Client: What surface does this antibody Fv cover on its target, the signal recognition particle 19 kDa protein from an unclassified Candidatus Bathyarchaeota?

Target: MMLASNSKSIMPTNRGRIMHKKDKIILWPIYFDAAKTRGQGRRVPKTLAVPSPRIDELKEAVERLGLKYEMLLEASYPKTPWLKTGALLIDRNEKKNDLVKKVAKQLLKLREKFSSK

Starting design: VH: EVQLQESGPSLVKPSQTLSLTCSVTGDSVTSDAWSWIRKFPGNKLEYMGYILSSGKTYYHPSLKSRISITRDTSKNQHYLQLSSVTTEDTATYYCANLQGDYWGEGTLVTVSA VL: DIVLTQSPATLSVTPGDSVSLSCRASQSVRFFLHWYQQKSHESPRLLIKYTSELESGIPSRFSGSGSGTDFTLSINSVETEDFGMYFCQQDGYNSRTFGGGTKLEIK

Modelled complex:
């Protein structure tokens, strides 16, 4: 891993000896996509999902949560390798499911727009 | 453990610019989003604005022409500037992170001739 | 502009009483409504996030409910340490606003 926030640090990490591991968490836009099934990659209930989430929206969501992140702009979700949606690599040692829920709530908020002028 | 400490003048004259500093320890100022909140006499709170880790800012519409929130990564500080103050700006000023789980102790600023 | 209206402005109670504090939003904030406590000479303290999610270290006698525009903070069996100000705060949009507060005081 060249940089502390670089995504490469997670690739050489083995499993099994969990301890004080500094595993980074990868977040894919598809995790939050209301138009996708869980089999396709959605990881939150549709009530916490948004249609067609973008990487820039995930970026702002993570910033509002006070999390360090790296952008993997050319990354593709494994099941759709032809789609360069990008991904975020999060520098946090909490459970992935808990992080995903927090990000989902932020995305829901970001999709709401002021209507009154 | 993250700790926040406000500093700055306790007395400011009308028409001057109020400048406050929030010193952050235990985390990097670029790792979180930071807010300024004030409490008026009579226990009314106002969310003044915030700055994201990207540097993007949001300000309360009533303050938009007078407020600036900035940061200095080398000093690990973020700042509030509020121009053209009046006696109505007398309040206790707090810095906090955007999530609201870390707050400074607050600093009373009195605007008086 | 989202206005949060808290009622009552002041609530005088005896320790052991159970109370409910109201927060009403001028337009829907969905579940993005949070509750803070502020005791005399202290900084605000986050009690509840997202309407009903109790923060770590907050006693279980506190609970929150509601949705959309109508929200309630409940305190079951008020203790002497609970007296102070209570504020609701919304962040369902880019703007963030506080309610006017409810003062909980000893009768």
């Amino acid at each position: 891993m060249m940089l502390a926030s670089n995504s490469k640090s997670i690739m050489p990490t083995n499993r099994g000896r969990i301890m004080h591991k500094k595993d980074k968490i990868i977040l894919w836009p598809i995790y939050f996509d209301a138009a996708k099934t869980r089999g396709q990659g959605r990881r939150v209930p549709k009530t916490l999902a948004v249609p067609s989430p973008r990487i820039d929206e995930l970026k702002e969501a993570v910033e509002r949560l006070g999390l360090k992140y790296e952008m993997l702009l050319e990354a593709s979700y494994p099941k759709t390798p032809w789609l360069k949606t990008g991904a975020l690599l999060i520098d946090r040692n909490e459970k992935k499911n808990d992080l995903v829920k927090k990000v989902a709530k932020q995305l829901l908020k970001l999709r709401e727009k002021f209507s009154s002028k | 453990e993250v700790q926040l400490q406000e500093s700055g003048p306790s007395l400011v004259k009308p028409s001057q610019t109020l400048s406050l500093t929030c010193s952050v320890t235990g985390d990097s100022v670029t790792s979180d989003a930071w807010s300024w909140i004030r409490k008026f006499p009579g226990n009314k709170l106002e969310y003044m604005g915030y700055i994201l880790s990207s540097g993007k800012t949001y300000y309360h519409p009533s303050l938009k022409s007078r407020i600036s929130i900035t940061r200095d990564t080398s000093k690990n500080q973020h700042y509030l500037q509020l121009s053209s103050v009046t006696t109505e700006d007398t309040a206790t000023y707090y810095c906090a992170n955007l999530q609201g789980d870390y707050w400074g102790e607050g600093t009373l600023v009195t605007v008086s001739a | 502009d989202i206005v949060l209206t808290q009622s009552p402005a002041t609530l005088s109670v005896t320790p052991g009483d159970s109370v409910s504090l109201s927060c009403r939003a001028s337009q829907s904030v969905r579940f993005f409504l949070h509750w803070y406590q502020q005791k005399s000479h202290e900084s605000p303290r986050l009690l509840i996030k997202y309407t009903s999610e109790l923060e770590s270290g907050i006693p279980s006698r506190f609970s929150g409910s509601g949705s959309g525009t109508d929200f309630t903070l409940s305190i079951n069996s008020v203790e002497t340490e609970d007296f102070g100000m209570y504020f609701c705060q919304q962040d369902g949009y880019n703007s963030r606003t506080f309610g006017g507060g409810t003062k909980l005081e000893i009768k």

Consultant: Mostly two helices and nearby loops. Numbering each chain sequentially, the heavy chain meets target Glu60, Glu63, Arg64 and Leu65, plus the loop running on to Lys68. The light chain mainly covers a lysine-rich target helix bearing Lys105, Leu108, Lys109 and Glu112. All structures and binding effects here are computed, and would take experiments to confirm.

Client: With that design as the parent, what does light-chain N94Q do?

Consultant: It is predicted to be neutral, so the parent stays. Asn94, in CDR-L3, hydrogen-bonds to target Arg64, while the longer glutamine rests against target Lys113 instead. The exchange appears roughly even.

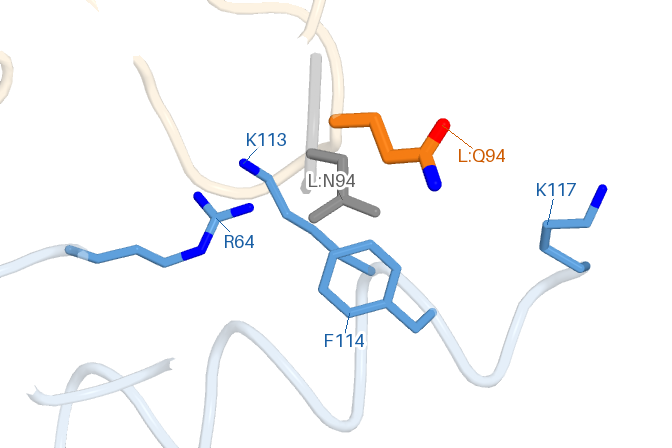
Light-chain N94Q near target Arg64 and Lys113, with the old side chain gray, the new one orange and target residues blue. Throughout, dashed lines are the polar contacts of just the one model drawn; the discussion ignores those that don't recur across predictions.

Client: And heavy-chain S54R?

Consultant: Computed binding goes down sharply. Ser54, in CDR-H2, hydrogen-bonds to target Glu63. Arginine might seem a natural partner for glutamate, but the variant cannot be placed reliably on the target. Perhaps the site has too little room for it.

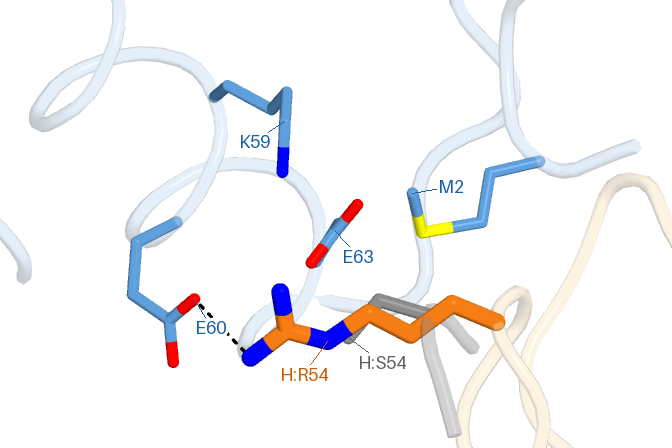
Heavy-chain S54R with target Lys59, Glu60 and Glu63.

Client: What about heavy-chain K56A, in the same loop?

Consultant: That is expected to reduce affinity greatly. Lys56 forms a salt bridge with target Glu60, and alanine has neither the charge nor the reach to keep it. No dependable binding arrangement emerges, which suggests that the bridge helps anchor CDR-H2.

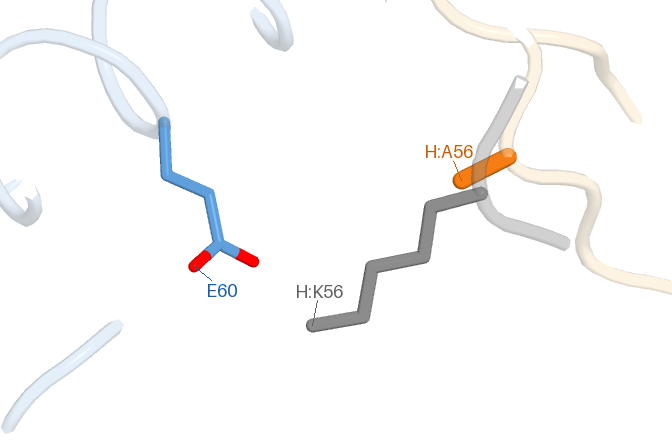
Heavy-chain K56A with target Glu60.

Client: How does heavy-chain L98I fare?

Consultant: It is predicted to be strongly deleterious. Leu98, in CDR-H3, lies against target Arg64, and with isoleucine the binder's placement becomes uncertain. Isoleucine is similarly hydrophobic but branches closer to the backbone, so shape may be what matters.

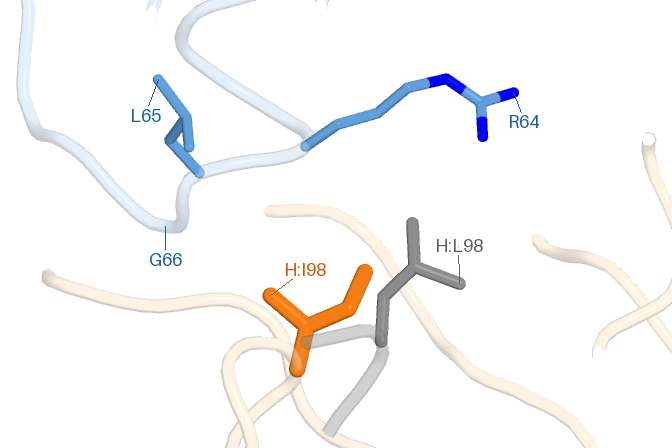
Heavy-chain L98I beside target Arg64, Leu65 and Gly66.

Client: The next step combines heavy-chain A33G and L52I with light-chain Y50T. What happens?

Consultant: The modelled interaction gets much weaker, leaving the starting design as the parent. In that design, heavy-chain Ala33 grazes target Glu63 and Gly66, heavy-chain Leu52 lies across target Glu60 and Arg64, and light-chain Tyr50 leans on target Lys105. The replacements trim or reshape these surfaces, which could loosen the fit. There is no trustworthy structure for the variant, however, and no single replacement can be blamed.

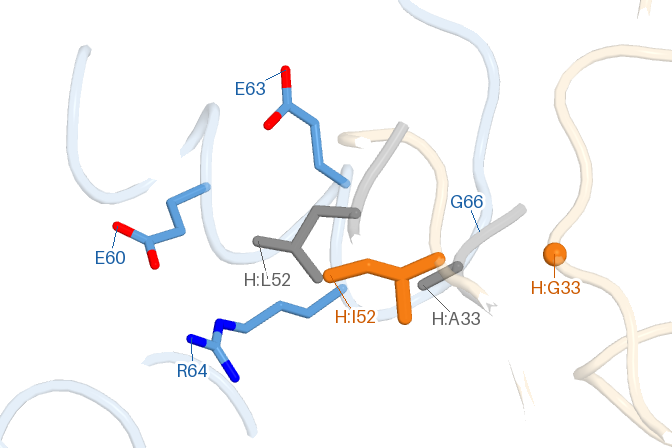
Heavy-chain L52I and A33G with target Glu60, Glu63, Arg64 and Gly66.

Client: What does light-chain G92L do?

Consultant: It is expected to enhance affinity, and this design becomes the parent. Gly92, in CDR-L3, only skims target Lys109 and Glu112, whereas leucine settles against Glu112. Light-chain Phe31 also gains contact with target Leu48, and light-chain Asp91 with target Lys109. Meanwhile light-chain Arg30 loses its hydrogen bond to the target Leu108 backbone and its close fit against Glu112. Leucine plausibly fills spare space, since even charged side chains have carbon stems that a nonpolar group can cover.

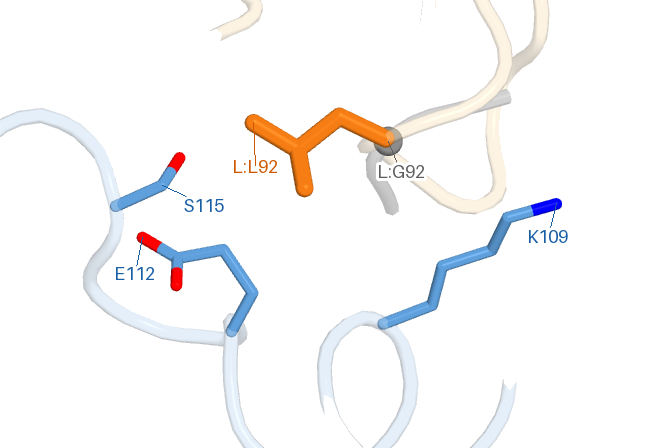
Light-chain G92L with target Lys109 and Glu112.

Client: And heavy-chain Y58R and L98F together with light-chain F31Y?

Consultant: They are predicted to destabilize the complex substantially and are dropped. Heavy-chain Tyr58 hydrogen-bonds to target Glu60 and Arg64. Arginine there makes a salt bridge with Glu60 but brings positive charge close to Arg64. Heavy-chain Phe98 still meets Arg64, while light-chain Tyr31 only brushes target Leu48 and Lys105, where phenylalanine sits snugly. Repulsion or looser packing could be responsible, despite some new contacts elsewhere.

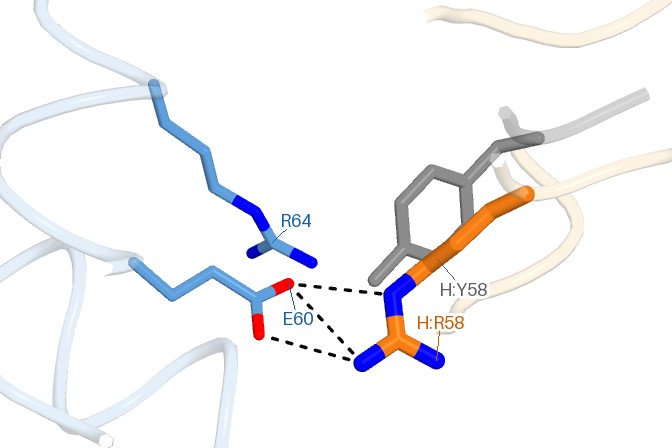
Heavy-chain Y58R with target Glu60 and Arg64.

Client: What about heavy-chain S31Y and L52E with light-chain N94D?

Consultant: Computed binding drops a long way, so the parent is unchanged. Heavy-chain Tyr31 makes only glancing contact with target Lys68, against which serine fits closely. Heavy-chain Glu52 still touches target Arg64 but sits near the like charge of target Glu63. Heavy-chain Ser54 and Tyr58 lose their hydrogen bonds to target Glu63 and Glu60, and heavy-chain Asp32 loses its contact with target Gly66. Light-chain Asp94 does form salt bridges with target Arg64 and Lys113, so the combination may mix opposing effects.

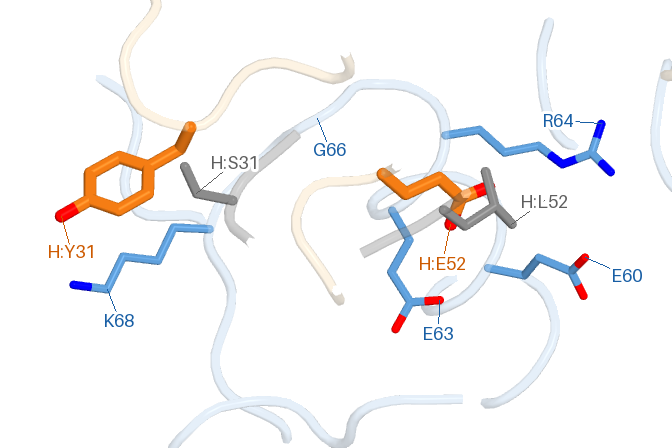
Heavy-chain L52E and S31Y with target Glu60, Glu63, Arg64 and Lys68.

Client: How does light-chain Y93F compare with the parent?

Consultant: The modelled interaction is about as strong, and tyrosine stays. Tyr93 touches target Ser115, while phenylalanine touches neighbouring Phe114. The hydroxyl seems to add little at this edge of the interface.

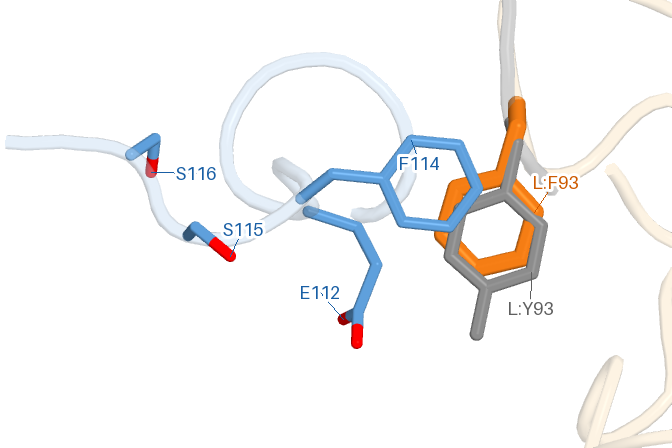
Light-chain Y93F near target Phe114 and Ser115.

Client: And light-chain N94E?

Consultant: This replacement is predicted to be beneficial and is carried forward. It exchanges asparagine's hydrogen bond to target Arg64 for a salt bridge with target Lys113. Glutamine has similar reach and makes no clear difference in the earlier step, so the negative charge is the likely advantage.

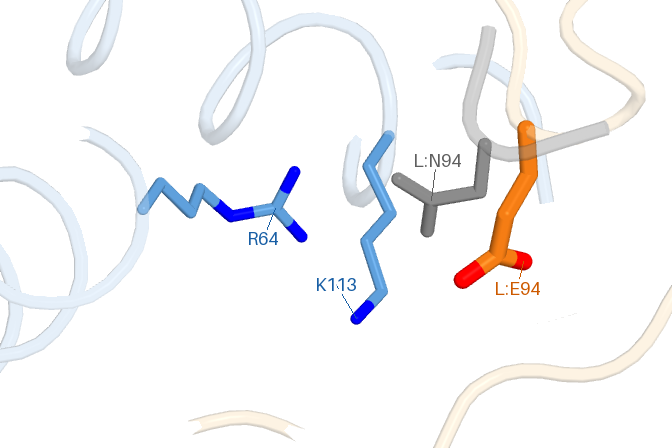
Light-chain N94E with target Arg64 and Lys113.

Client: What follows from light-chain F32R?

Consultant: A large loss of affinity is expected. Phe32, in CDR-L1, lies over target Lys105, Leu108 and Lys109. With arginine, the binder sits differently on the target, and the new side chain pairs with target Glu63. The original site probably suits a ring that covers leucine and the lysine stems, and disfavors another positive charge.

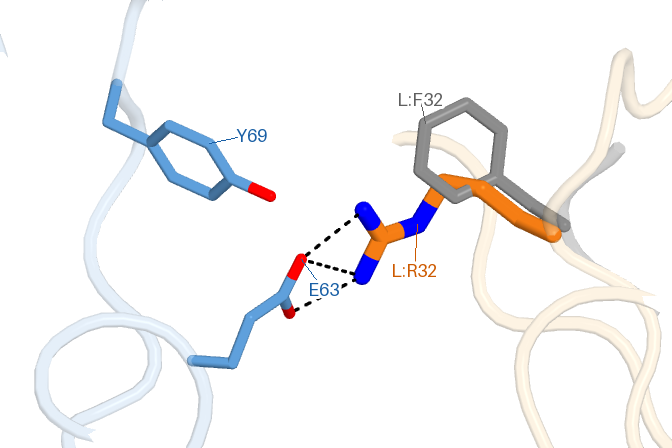
Light-chain F32R with target Glu63 and Tyr69, the old binder superimposed on the new pose.

Client: What does light-chain Y93F do now that the parent has Glu94 beside it?

Consultant: Computed binding holds roughly level, so it is not adopted. Here Tyr93 rests on target Glu112, which phenylalanine scarcely reaches. Heavy-chain Tyr58 also loses its hydrogen bond to target Glu60, apparently at little cost.

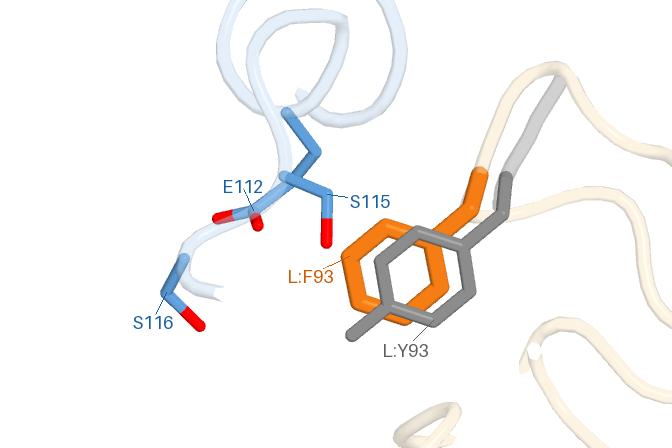
Light-chain Y93F with target Glu112, Ser115 and Ser116.

Client: And heavy-chain Q99Y?

Consultant: The prediction is strongly deleterious. Gln99, in CDR-H3, contacts target Leu65 and hydrogen-bonds to the backbone of target Arg64. Tyrosine keeps only the Leu65 contact. Heavy-chain Tyr50 gains packing against Arg64, while heavy-chain Tyr58 loses its bond to target Glu60. Since the previous step tolerates that same loss, the missing backbone bond or the ring's bulk is the likelier cause.

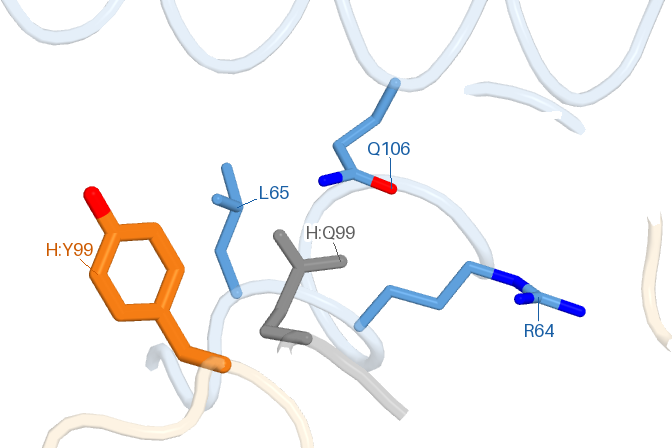
Heavy-chain Q99Y with target Arg64, Leu65 and Gln106.

Client: What happens with heavy-chain S31T plus light-chain S95P and R96P?

Consultant: Together they are predicted to stabilize the complex, and all three enter the parent. Heavy-chain Ser31 has only faint contact with the target loop at this stage, whereas threonine hydrogen-bonds to the backbone of target Gly66 and fits against Lys68. Light-chain Arg96 sits near the positive target residues Arg64 and Lys109, and proline removes that charge without making a steady contact itself. Light-chain position 95 has no lasting target contact before or after. Heavy-chain Tyr50 also gains packing against target Arg64. Relieved repulsion, a better fit and a stiffer CDR-L3 are all plausible, but this step cannot separate them.

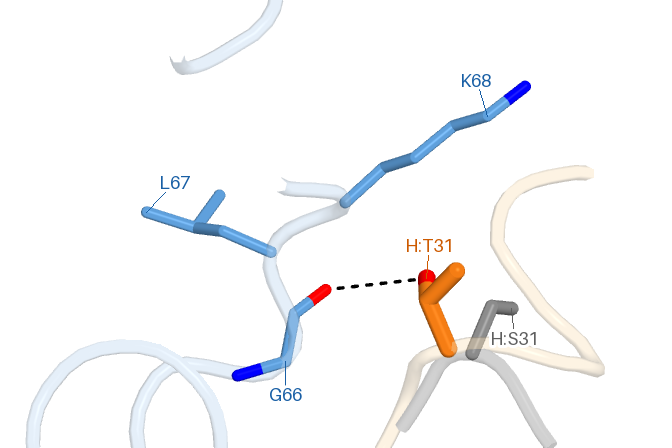
Heavy-chain S31T with target Gly66, Leu67 and Lys68.

Client: How about heavy-chain Y50Q?

Consultant: The modelled interaction becomes far weaker, so tyrosine is retained. Tyr50 lies against target Arg64 and hydrogen-bonds to both it and target Lys113, while glutamine hardly reaches Arg64. Heavy-chain Thr31, Ser54 and Lys56 also lose their polar links to target Gly66, Glu63 and Glu60. The ring may therefore help seat the wider heavy-chain surface.

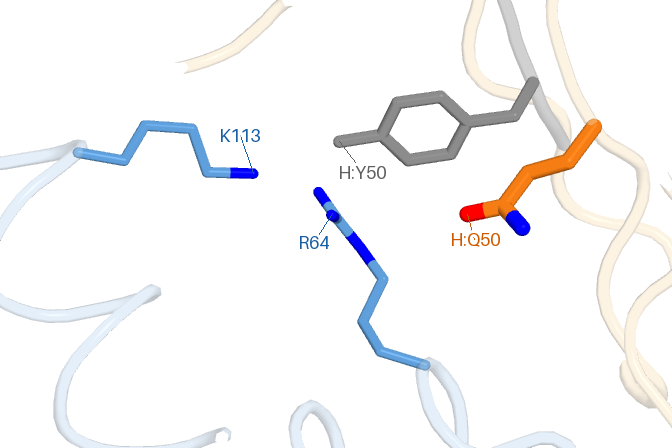
Heavy-chain Y50Q with target Arg64 and Lys113.

Client: And light-chain Y93F in the parent with the new prolines?

Consultant: Expected affinity is essentially unchanged, and the parent stays. The ring's contact shifts from target Ser116 to Glu112. Heavy-chain Thr31 loses its hydrogen bond to target Gly66, hinting that this bond alone is not decisive.

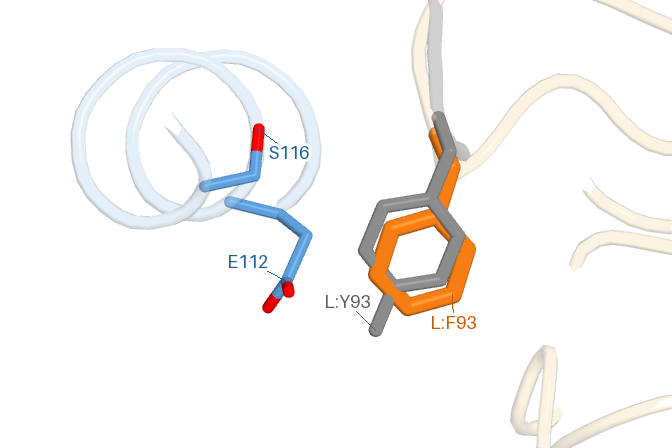
Light-chain Y93F with target Glu112 and Ser116.

Client: Which design is best overall?

Consultant: The one carrying heavy-chain S31T and light-chain G92L, N94E, S95P and R96P. Its computed binding is far above that of the starting design, and its interface is predicted with confidence.

Final design: VH: EVQLQESGPSLVKPSQTLSLTCSVTGDSVTTDAWSWIRKFPGNKLEYMGYILSSGKTYYHPSLKSRISITRDTSKNQHYLQLSSVTTEDTATYYCANLQGDYWGEGTLVTVSA VL: DIVLTQSPATLSVTPGDSVSLSCRASQSVRFFLHWYQQKSHESPRLLIKYTSELESGIPSRFSGSGSGTDFTLSINSVETEDFGMYFCQQDLYEPPTFGGGTKLEIK

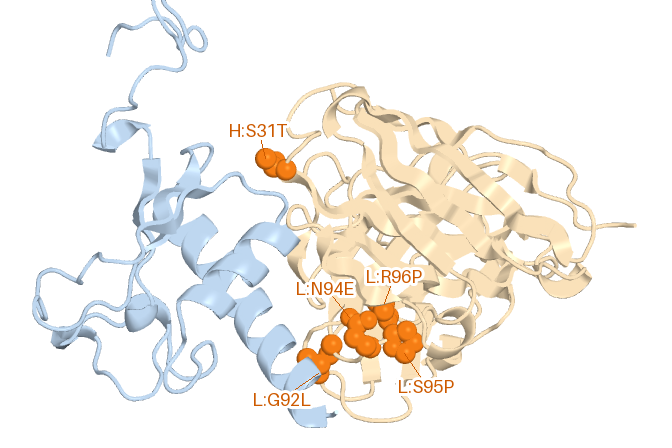
The whole final complex, with the target pale blue, the binder pale orange and side chains that differ from the start as orange spheres.

Client: So what does this target want from a binder?

Consultant: Around target Arg64, the predictions favor closely fitted heavy-chain side chains: aromatic Tyr50, nonpolar Leu98, and Gln99 with an amide that reaches the target backbone. Small, polar Ser54 and positive Lys56 on the same chain serve target Glu63 and Glu60. Heavy-chain Thr31, Leu52 and Tyr58 also appear well suited, though they are changed only in combinations.

Along the lysine-rich helix, the predictions favor nonpolar cover from light-chain Phe32 and Leu92, and an acidic light-chain Glu94 for target Lys113. Light-chain Glu53 and Asp91, never varied, similarly pair with target Lys105 and Lys109. Light-chain position 93 accepts either tyrosine or phenylalanine.

They argue against positive charge near the target's basic residues, as at light-chain position 32 and possibly light-chain 96 and heavy-chain 58, and perhaps against an acid beside target Glu63. They also disfavor reshaping the heavy-chain contacts around target Arg64, where even leucine to isoleucine carries a large predicted cost.